A minibinder against Propionibacterium RecX

The surface that this minibinder covers on the regulatory protein RecX from Propionibacterium is built mostly from helices. It is rich in arginine, with alanines and a few other uncharged residues lying between the long, positively charged side chains.

The target sequence is: MSAVTGGPVPQRSDDPDRDEADADPVEIAREIALRRLEQRDYSRGELSEYLVRRRGCDQGVADELLDRLEAVGLVDDRRFALAWAQSRRRSRKLSLSAIARELQAKRVSAEIIAETLSASDQDGEAETALALARSKARAMRGLDRPIAYRRLAAALARRGYAPSVSFDAVDRALAELDD

The starting binder, 72 residues long, is: MSEEEKEELRKKFIALLKKILELFGDDPELFKMAYDFAKDGYEMVMDGGDEDDFDPELILFELKQIKKDLKQ

This is the structural model for those sequences.
Amino acid sequence: MSAVTGGPVPQRSDDPDRDEADADPVEIAREIALRRLEQRDYSRGELSEYLVRRRGCDQGVADELLDRLEAVGLVDDRRFALAWAQSRRRSRKLSLSAIARELQAKRVSAEIIAETLSASDQDGEAETALALARSKARAMRGLDRPIAYRRLAAALARRGYAPSVSFDAVDRALAELDD
Amino acid sequence: MSEEEKEELRKKFIALLKKILELFGDDPELFKMAYDFAKDGYEMVMDGGDEDDFDPELILFELKQIKKDLKQ
Repeated sequence: MSAVTGGPVPQRSDDPDRDEADADPVEIAREIALRRLEQRDYSRGELSEYLVRRRGCDQGVADELLDRLEAVGLVDDRRFALAWAQSRRRSRKLSLSAIARELQAKRVSAEIIAETLSASDQDGEAETALALARSKARAMRGLDRPIAYRRLAAALARRGYAPSVSFDAVDRALAELDD
Repeated sequence: MSEEEKEELRKKFIALLKKILELFGDDPELFKMAYDFAKDGYEMVMDGGDEDDFDPELILFELKQIKKDLKQ
């Protein structure tokens, strides 16, 4: 027995009655969701919005499917949130506060967000802010010092860093540029 | 940056300004502060900076925190 000959079914175009008679809304949603998950991990909330708003899935059907995907670990908001935070910290140097807001928009629970931020504070806000300020300070060479301060501090603020952290990082970065 | 990327950024900036007007339109000094905050990010990207220097949702989040803090 060759499982290869029995696995893929290429008769989709020749069986119109099957689509109508055998359509199970949860099974259709499952196929759509699994294809999406092959591309990357998702929060429950992201996948729910995709199924309902972009693919027209009934909310009750989406909820039933998502409960099943959670039960088998294909959807896991703790895993998602940690990976998201690590990536955003590394690639965009976002503050923990900004990462929390992103996770809130993805409907991750407050408990999971708090756990994620605690686990993601390994590098420290001061070190991440300083790295960001250093990378941008070279473009500020030649600017009047108060102007350079304001622009760098604003850049850090737009990534969610608190004023005290931002000003300290900017002070250090500009001092190093003068050396 | 391509002309298409510049036009898309401009559209995002205008959309952000509309939201800033809704949040701060009743206070000219706060509106000016919020406008300058958003414009600095926009201009950094237009001047060849990292596109991550202008993120309208992060800018709105930070402006809302500033407004909340001023009420304290």

All structures and binding outcomes described here come from computation, not measurement. In the starting complex, the binder meets the target with F37 and M44 of its second helix, L58, I59 and F61 of its third, and the acidic loop between these helices.

The first candidate carries D52L in the binder's loop, a probable impairment to binding. D52 forms a salt bridge with target R92 and a backbone hydrogen bond with target R159, whereas the leucine variant cannot be placed reliably on the target. A bulky hydrophobic side chain may suit this charged setting poorly, and the starting design stays.

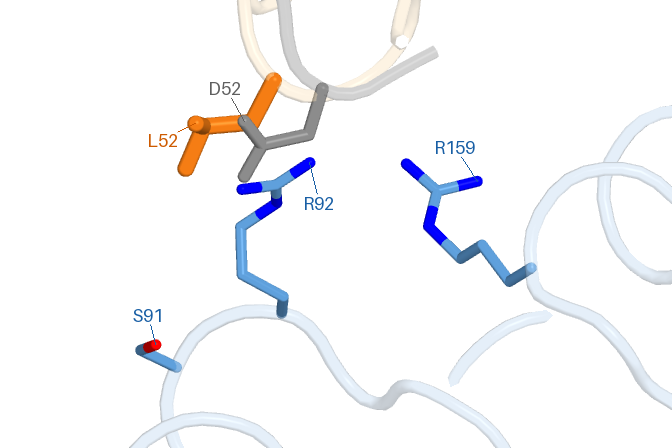
D52L, overlaid on the earlier pose near target S91, R92 and R159, with the old side chain gray, the new one orange and target residues blue. These views use one predicted model apiece and draw its polar contacts as dashes; a bond that most other predictions lack is treated as absent in the text.

The predicted effect of F37Y, L58Q and F61L together is strongly detrimental. Originally, F37 rests against target A157 and R158, L58 against L94, and F61 against R101. The variant has no dependable binding geometry, so the blame cannot be apportioned, and none of the three is kept.

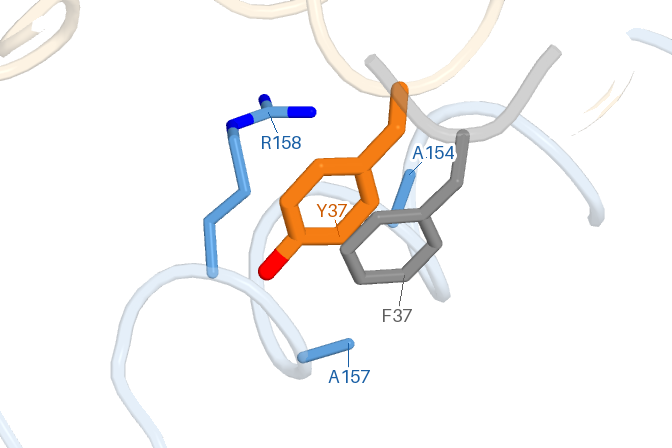
F37Y beside target A154, A157 and R158.

For E62A, in the third helix, the computed consequence is a large gain in binding. The glutamate only grazes target A157, R158 and G160, and the alanine likewise skims A157 and R158. Elsewhere, binder F37 gains contact with target A154 and a backbone hydrogen bond to R158, and binder D40 pairs with target R151, while binder D55 loses its salt bridge to target R92. Removing a long, charged side chain with no firm partner may let the second helix settle more closely. This becomes the best design so far.

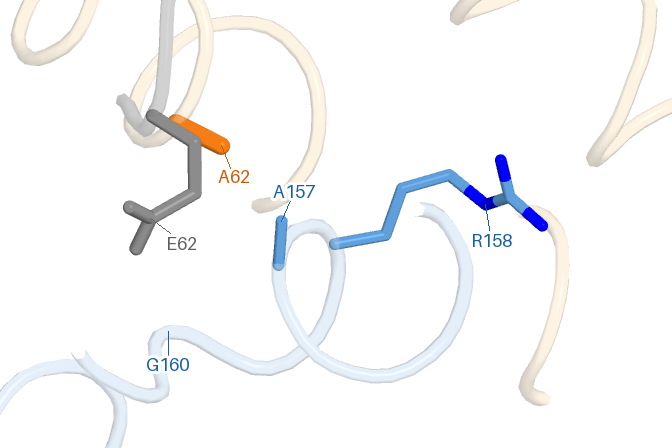
E62A near target A157, R158 and G160.

After K12Q, L17A and K64Q, the predicted affinity is about the same. The first two lie in the binder's first helix and the other in its third. None makes lasting contact with the target before or after, which probably explains the indifference. They are not carried forward.

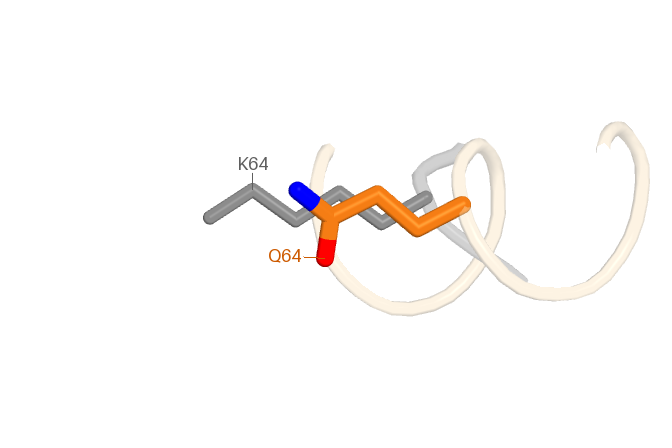
K64Q, with no target residue close enough to be drawn.

F61T, in the third helix, probably impairs binding. Threonine still touches target R101, but presumably offers it less surface than an aromatic ring does. Binder D40 also loses its packing against target R158, and binder D50 its salt bridge to R159, although binder D55 regains target R92 and leaves the like-charged E102. The substitution is dropped.

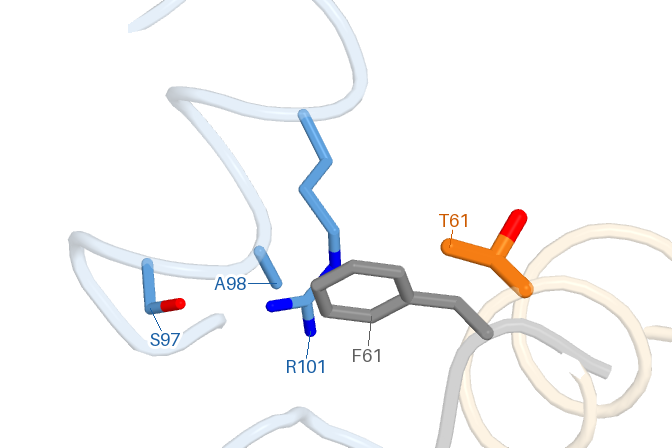
F61T beside target S97, A98 and R101.

The modelled effect of L58Q alone is strongly detrimental. In the best design so far, this third-helix leucine lies against target A98. Glutamine does too, and binder D50 gains a salt bridge to target R92, so the contacts do not explain the loss. One possibility is the cost of partly burying a polar amide. Leucine stays.

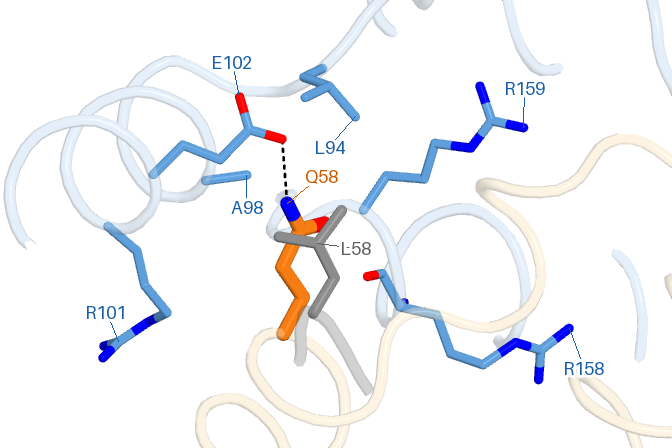
L58Q among target L94, A98, R101, E102, R158 and R159.

Combining D52G, F61W and D69E brings a predicted gain in binding. In the loop, glycine gives up the salt bridge to target R92 and makes a backbone hydrogen bond to R159. In the third helix, tryptophan keeps the contact with target R101 and extends across S97, A98 and G160, while position 69 has no stable contact in either form. The broader ring is a plausible contributor, but no candidate isolates it. All three substitutions join E62A in the best design so far.

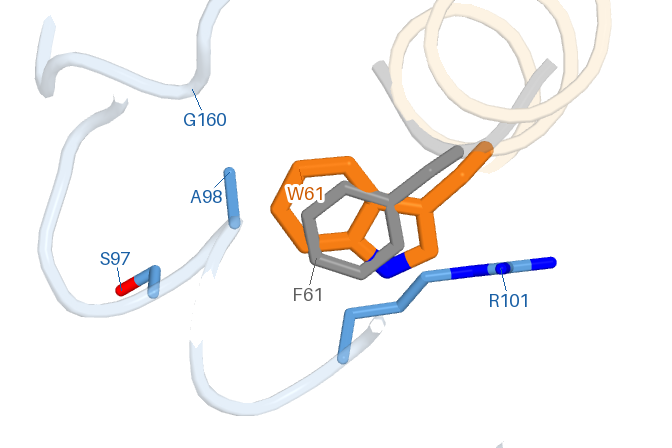
F61W with target S97, A98, R101 and G160.

After E51N, the expected affinity is essentially unchanged. Both glutamate and asparagine merely brush target R92 from the binder's loop, so this particular charge seems to contribute little. E51 is retained.

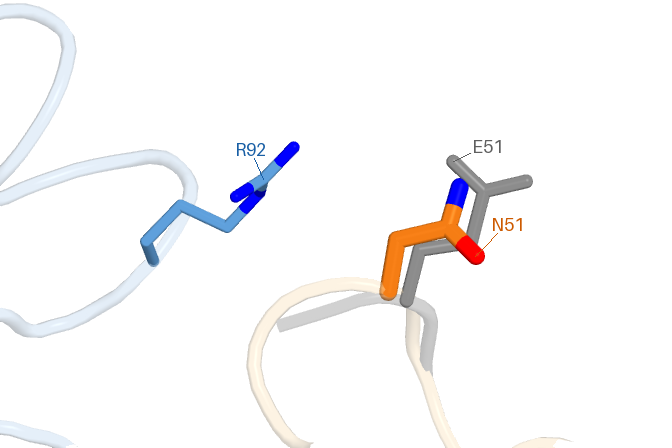
E51N near target R92.

G41D, in the second helix, is predicted to impair binding severely. The glycine lies just within reach of target R158, and with aspartate no convincing complex emerges. Although an acid beside an arginine looks attractive, there may simply be no room for a side chain here. Glycine stays.

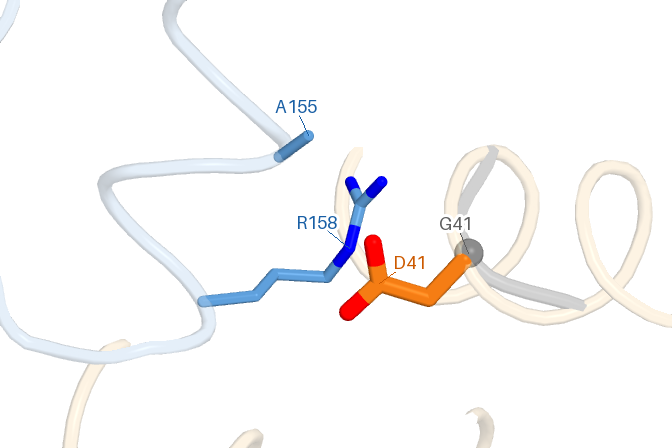
G41D, overlaid on the earlier pose near target A155 and R158.

The computed effect of F37V, D40T and L58Q together is detrimental. Valine keeps the contacts of F37 with target A154 and R158 but loses A157. Threonine replaces the salt bridges from D40 to target R151 and R158 with a hydrogen bond to R158. Glutamine trades packing against target L94 for hydrogen bonds to R101 and the backbone of R158. Binder D53 gains a salt bridge to R158, but binder M44 comes away from target R151 and A155. The new polar contacts apparently fail to repay what is lost, and the candidate is set aside.

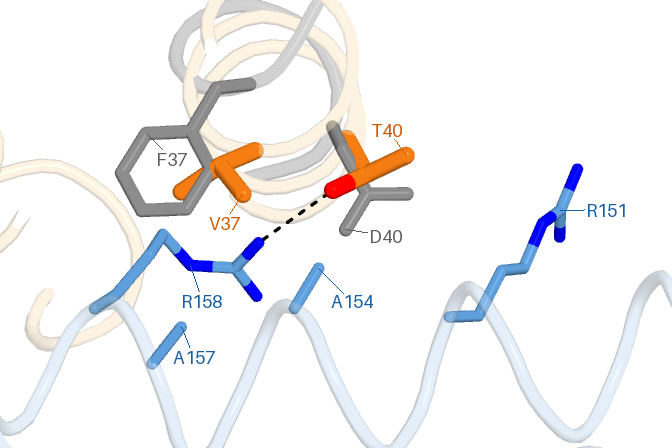
F37V and D40T with target R151, A154, A157 and R158.

For I59E, in the third helix, the predicted consequence is a large loss of binding. Isoleucine lies against target R158, whereas the glutamate variant finds no well-defined position on the target. Arginine has a hydrocarbon stem as well as a charged tip, and here it may need a nonpolar neighbor. Isoleucine is kept.

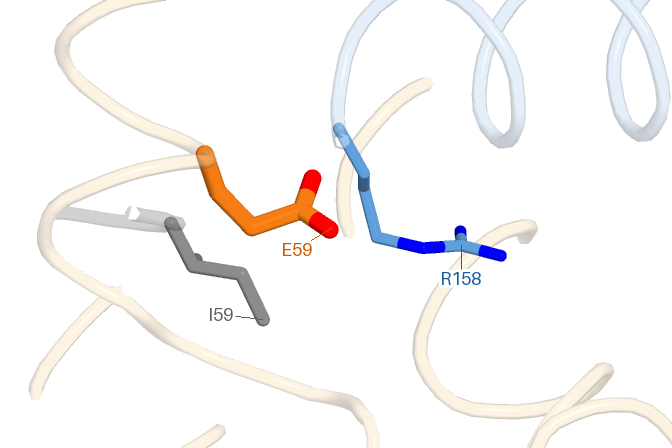
I59E beside target R158.

After F37M, the modelled affinity is much lower. Methionine preserves the packing and backbone hydrogen bond with target R158 but no longer covers A154 and A157. Nearby, binder D40 loses its salt bridges to target R151 and R158, though binder D53 and L58 gain contacts with R158. A flexible chain seems unable to seat the second helix as the flat ring does, and the substitution is dropped.

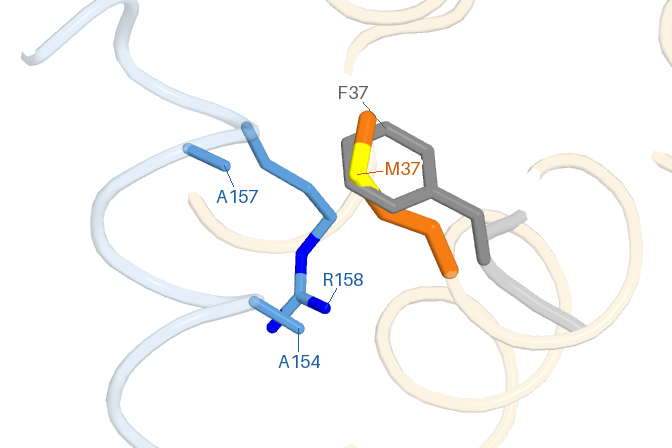
F37M with target A154, A157 and R158.

F37Y on its own is a probable impairment, and a large one. Tyrosine adds only a hydroxyl to the ring that covers target A154, A157 and R158, yet the binder can no longer be positioned with confidence. The hydroxyl may be crowded or lack a hydrogen-bond partner, which could also account for the earlier candidate containing F37Y. Phenylalanine stays.

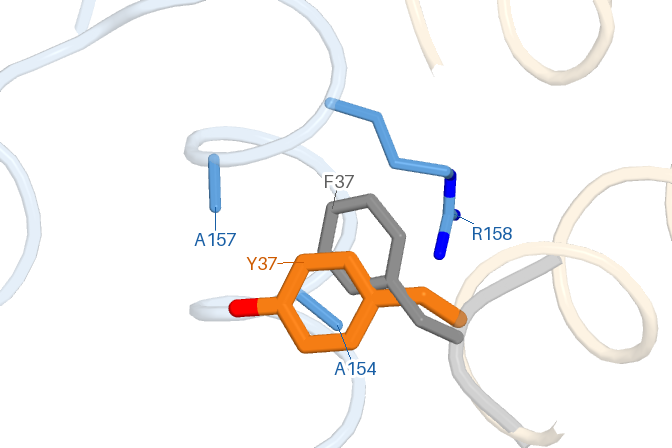
F37Y near target A154, A157 and R158.

The predicted effect of M44Y, in the second helix, is strongly detrimental. Methionine fits against target R151 and A155, while tyrosine leaves them and only skirts K136 and A139. Binder D40 again loses its salt bridges, although binder L58 gains contact with target R158. The rigid ring probably cannot fit where the slender methionine lies, so M44 is retained.

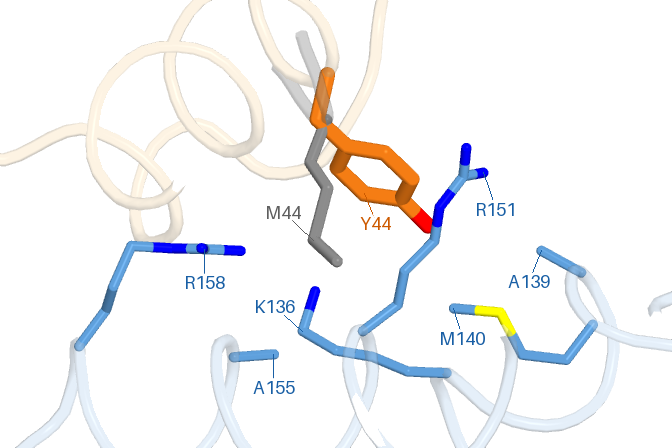
M44Y among target K136, A139, M140, R151, A155 and R158.

Together, D40T, D50S and E57H bring a large computed loss of binding. Each removes an acid engaged with the target: D40 in the second helix pairs with R151 and R158, D50 in the loop with K136 and R159, and E57 in the third helix with R101. The variant yields no trustworthy arrangement of the complex. These salt bridges appear to matter collectively, though their separate shares are unknown, and the acids stay.

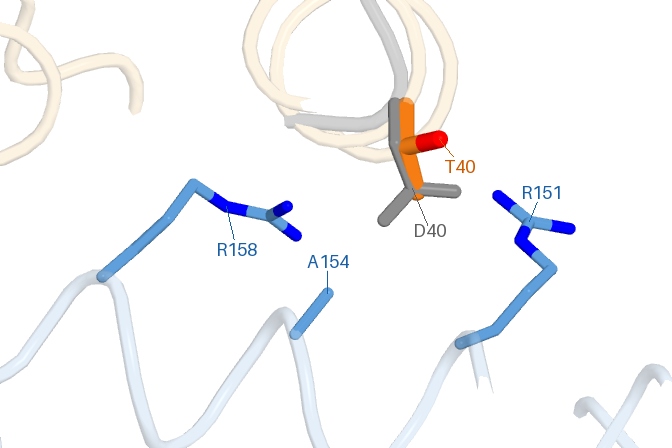
D40T, overlaid on the earlier pose near target R151, A154 and R158.

The best design overall carries D52G, F61W, E62A and D69E. It has a confidently modelled interface and is predicted to bind far better than the start. Its sequence is: MSEEEKEELRKKFIALLKKILELFGDDPELFKMAYDFAKDGYEMVMDGGDEGDFDPELILWALKQIKKELKQ

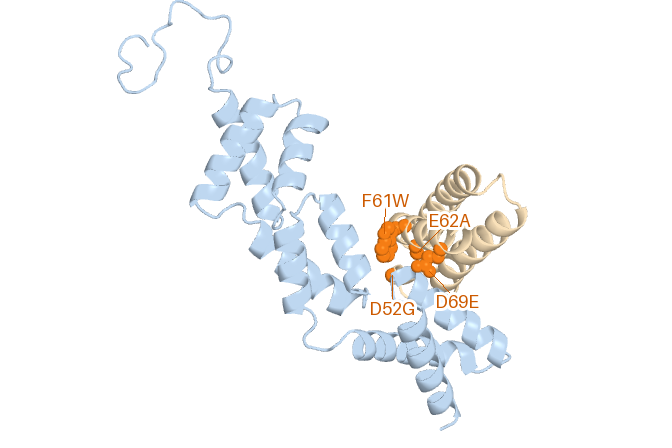
The final complex, with the target pale blue, the binder pale orange and the side chains that differ from the start as orange spheres.

On this surface, the predictions favor closely fitted nonpolar side chains bordered by acids. The nonpolar set is phenylalanine at binder position 37 over target A154, A157 and R158, methionine at 44 against R151 and A155, leucine at 58 against L94, isoleucine at 59 against R158, and a large aromatic ring at 61 against R101. Around them, binder D40, D50, D53, D55 and E57 pair with the target's arginines and K136. Small residues are favored at binder positions 41 and 62, and glycine is accommodated at 52, at least alongside W61 and E69.

The predictions disfavor tyrosine or methionine at 37, tyrosine at 44, leucine at 52, glutamine at 58, threonine at 61, and the removal of several paired acids at once. They also caution against adding negative charge merely because the target is positive: at binder positions 41, 59 and 62, all near target R158, a small or nonpolar residue is expected to bind far better than an acid.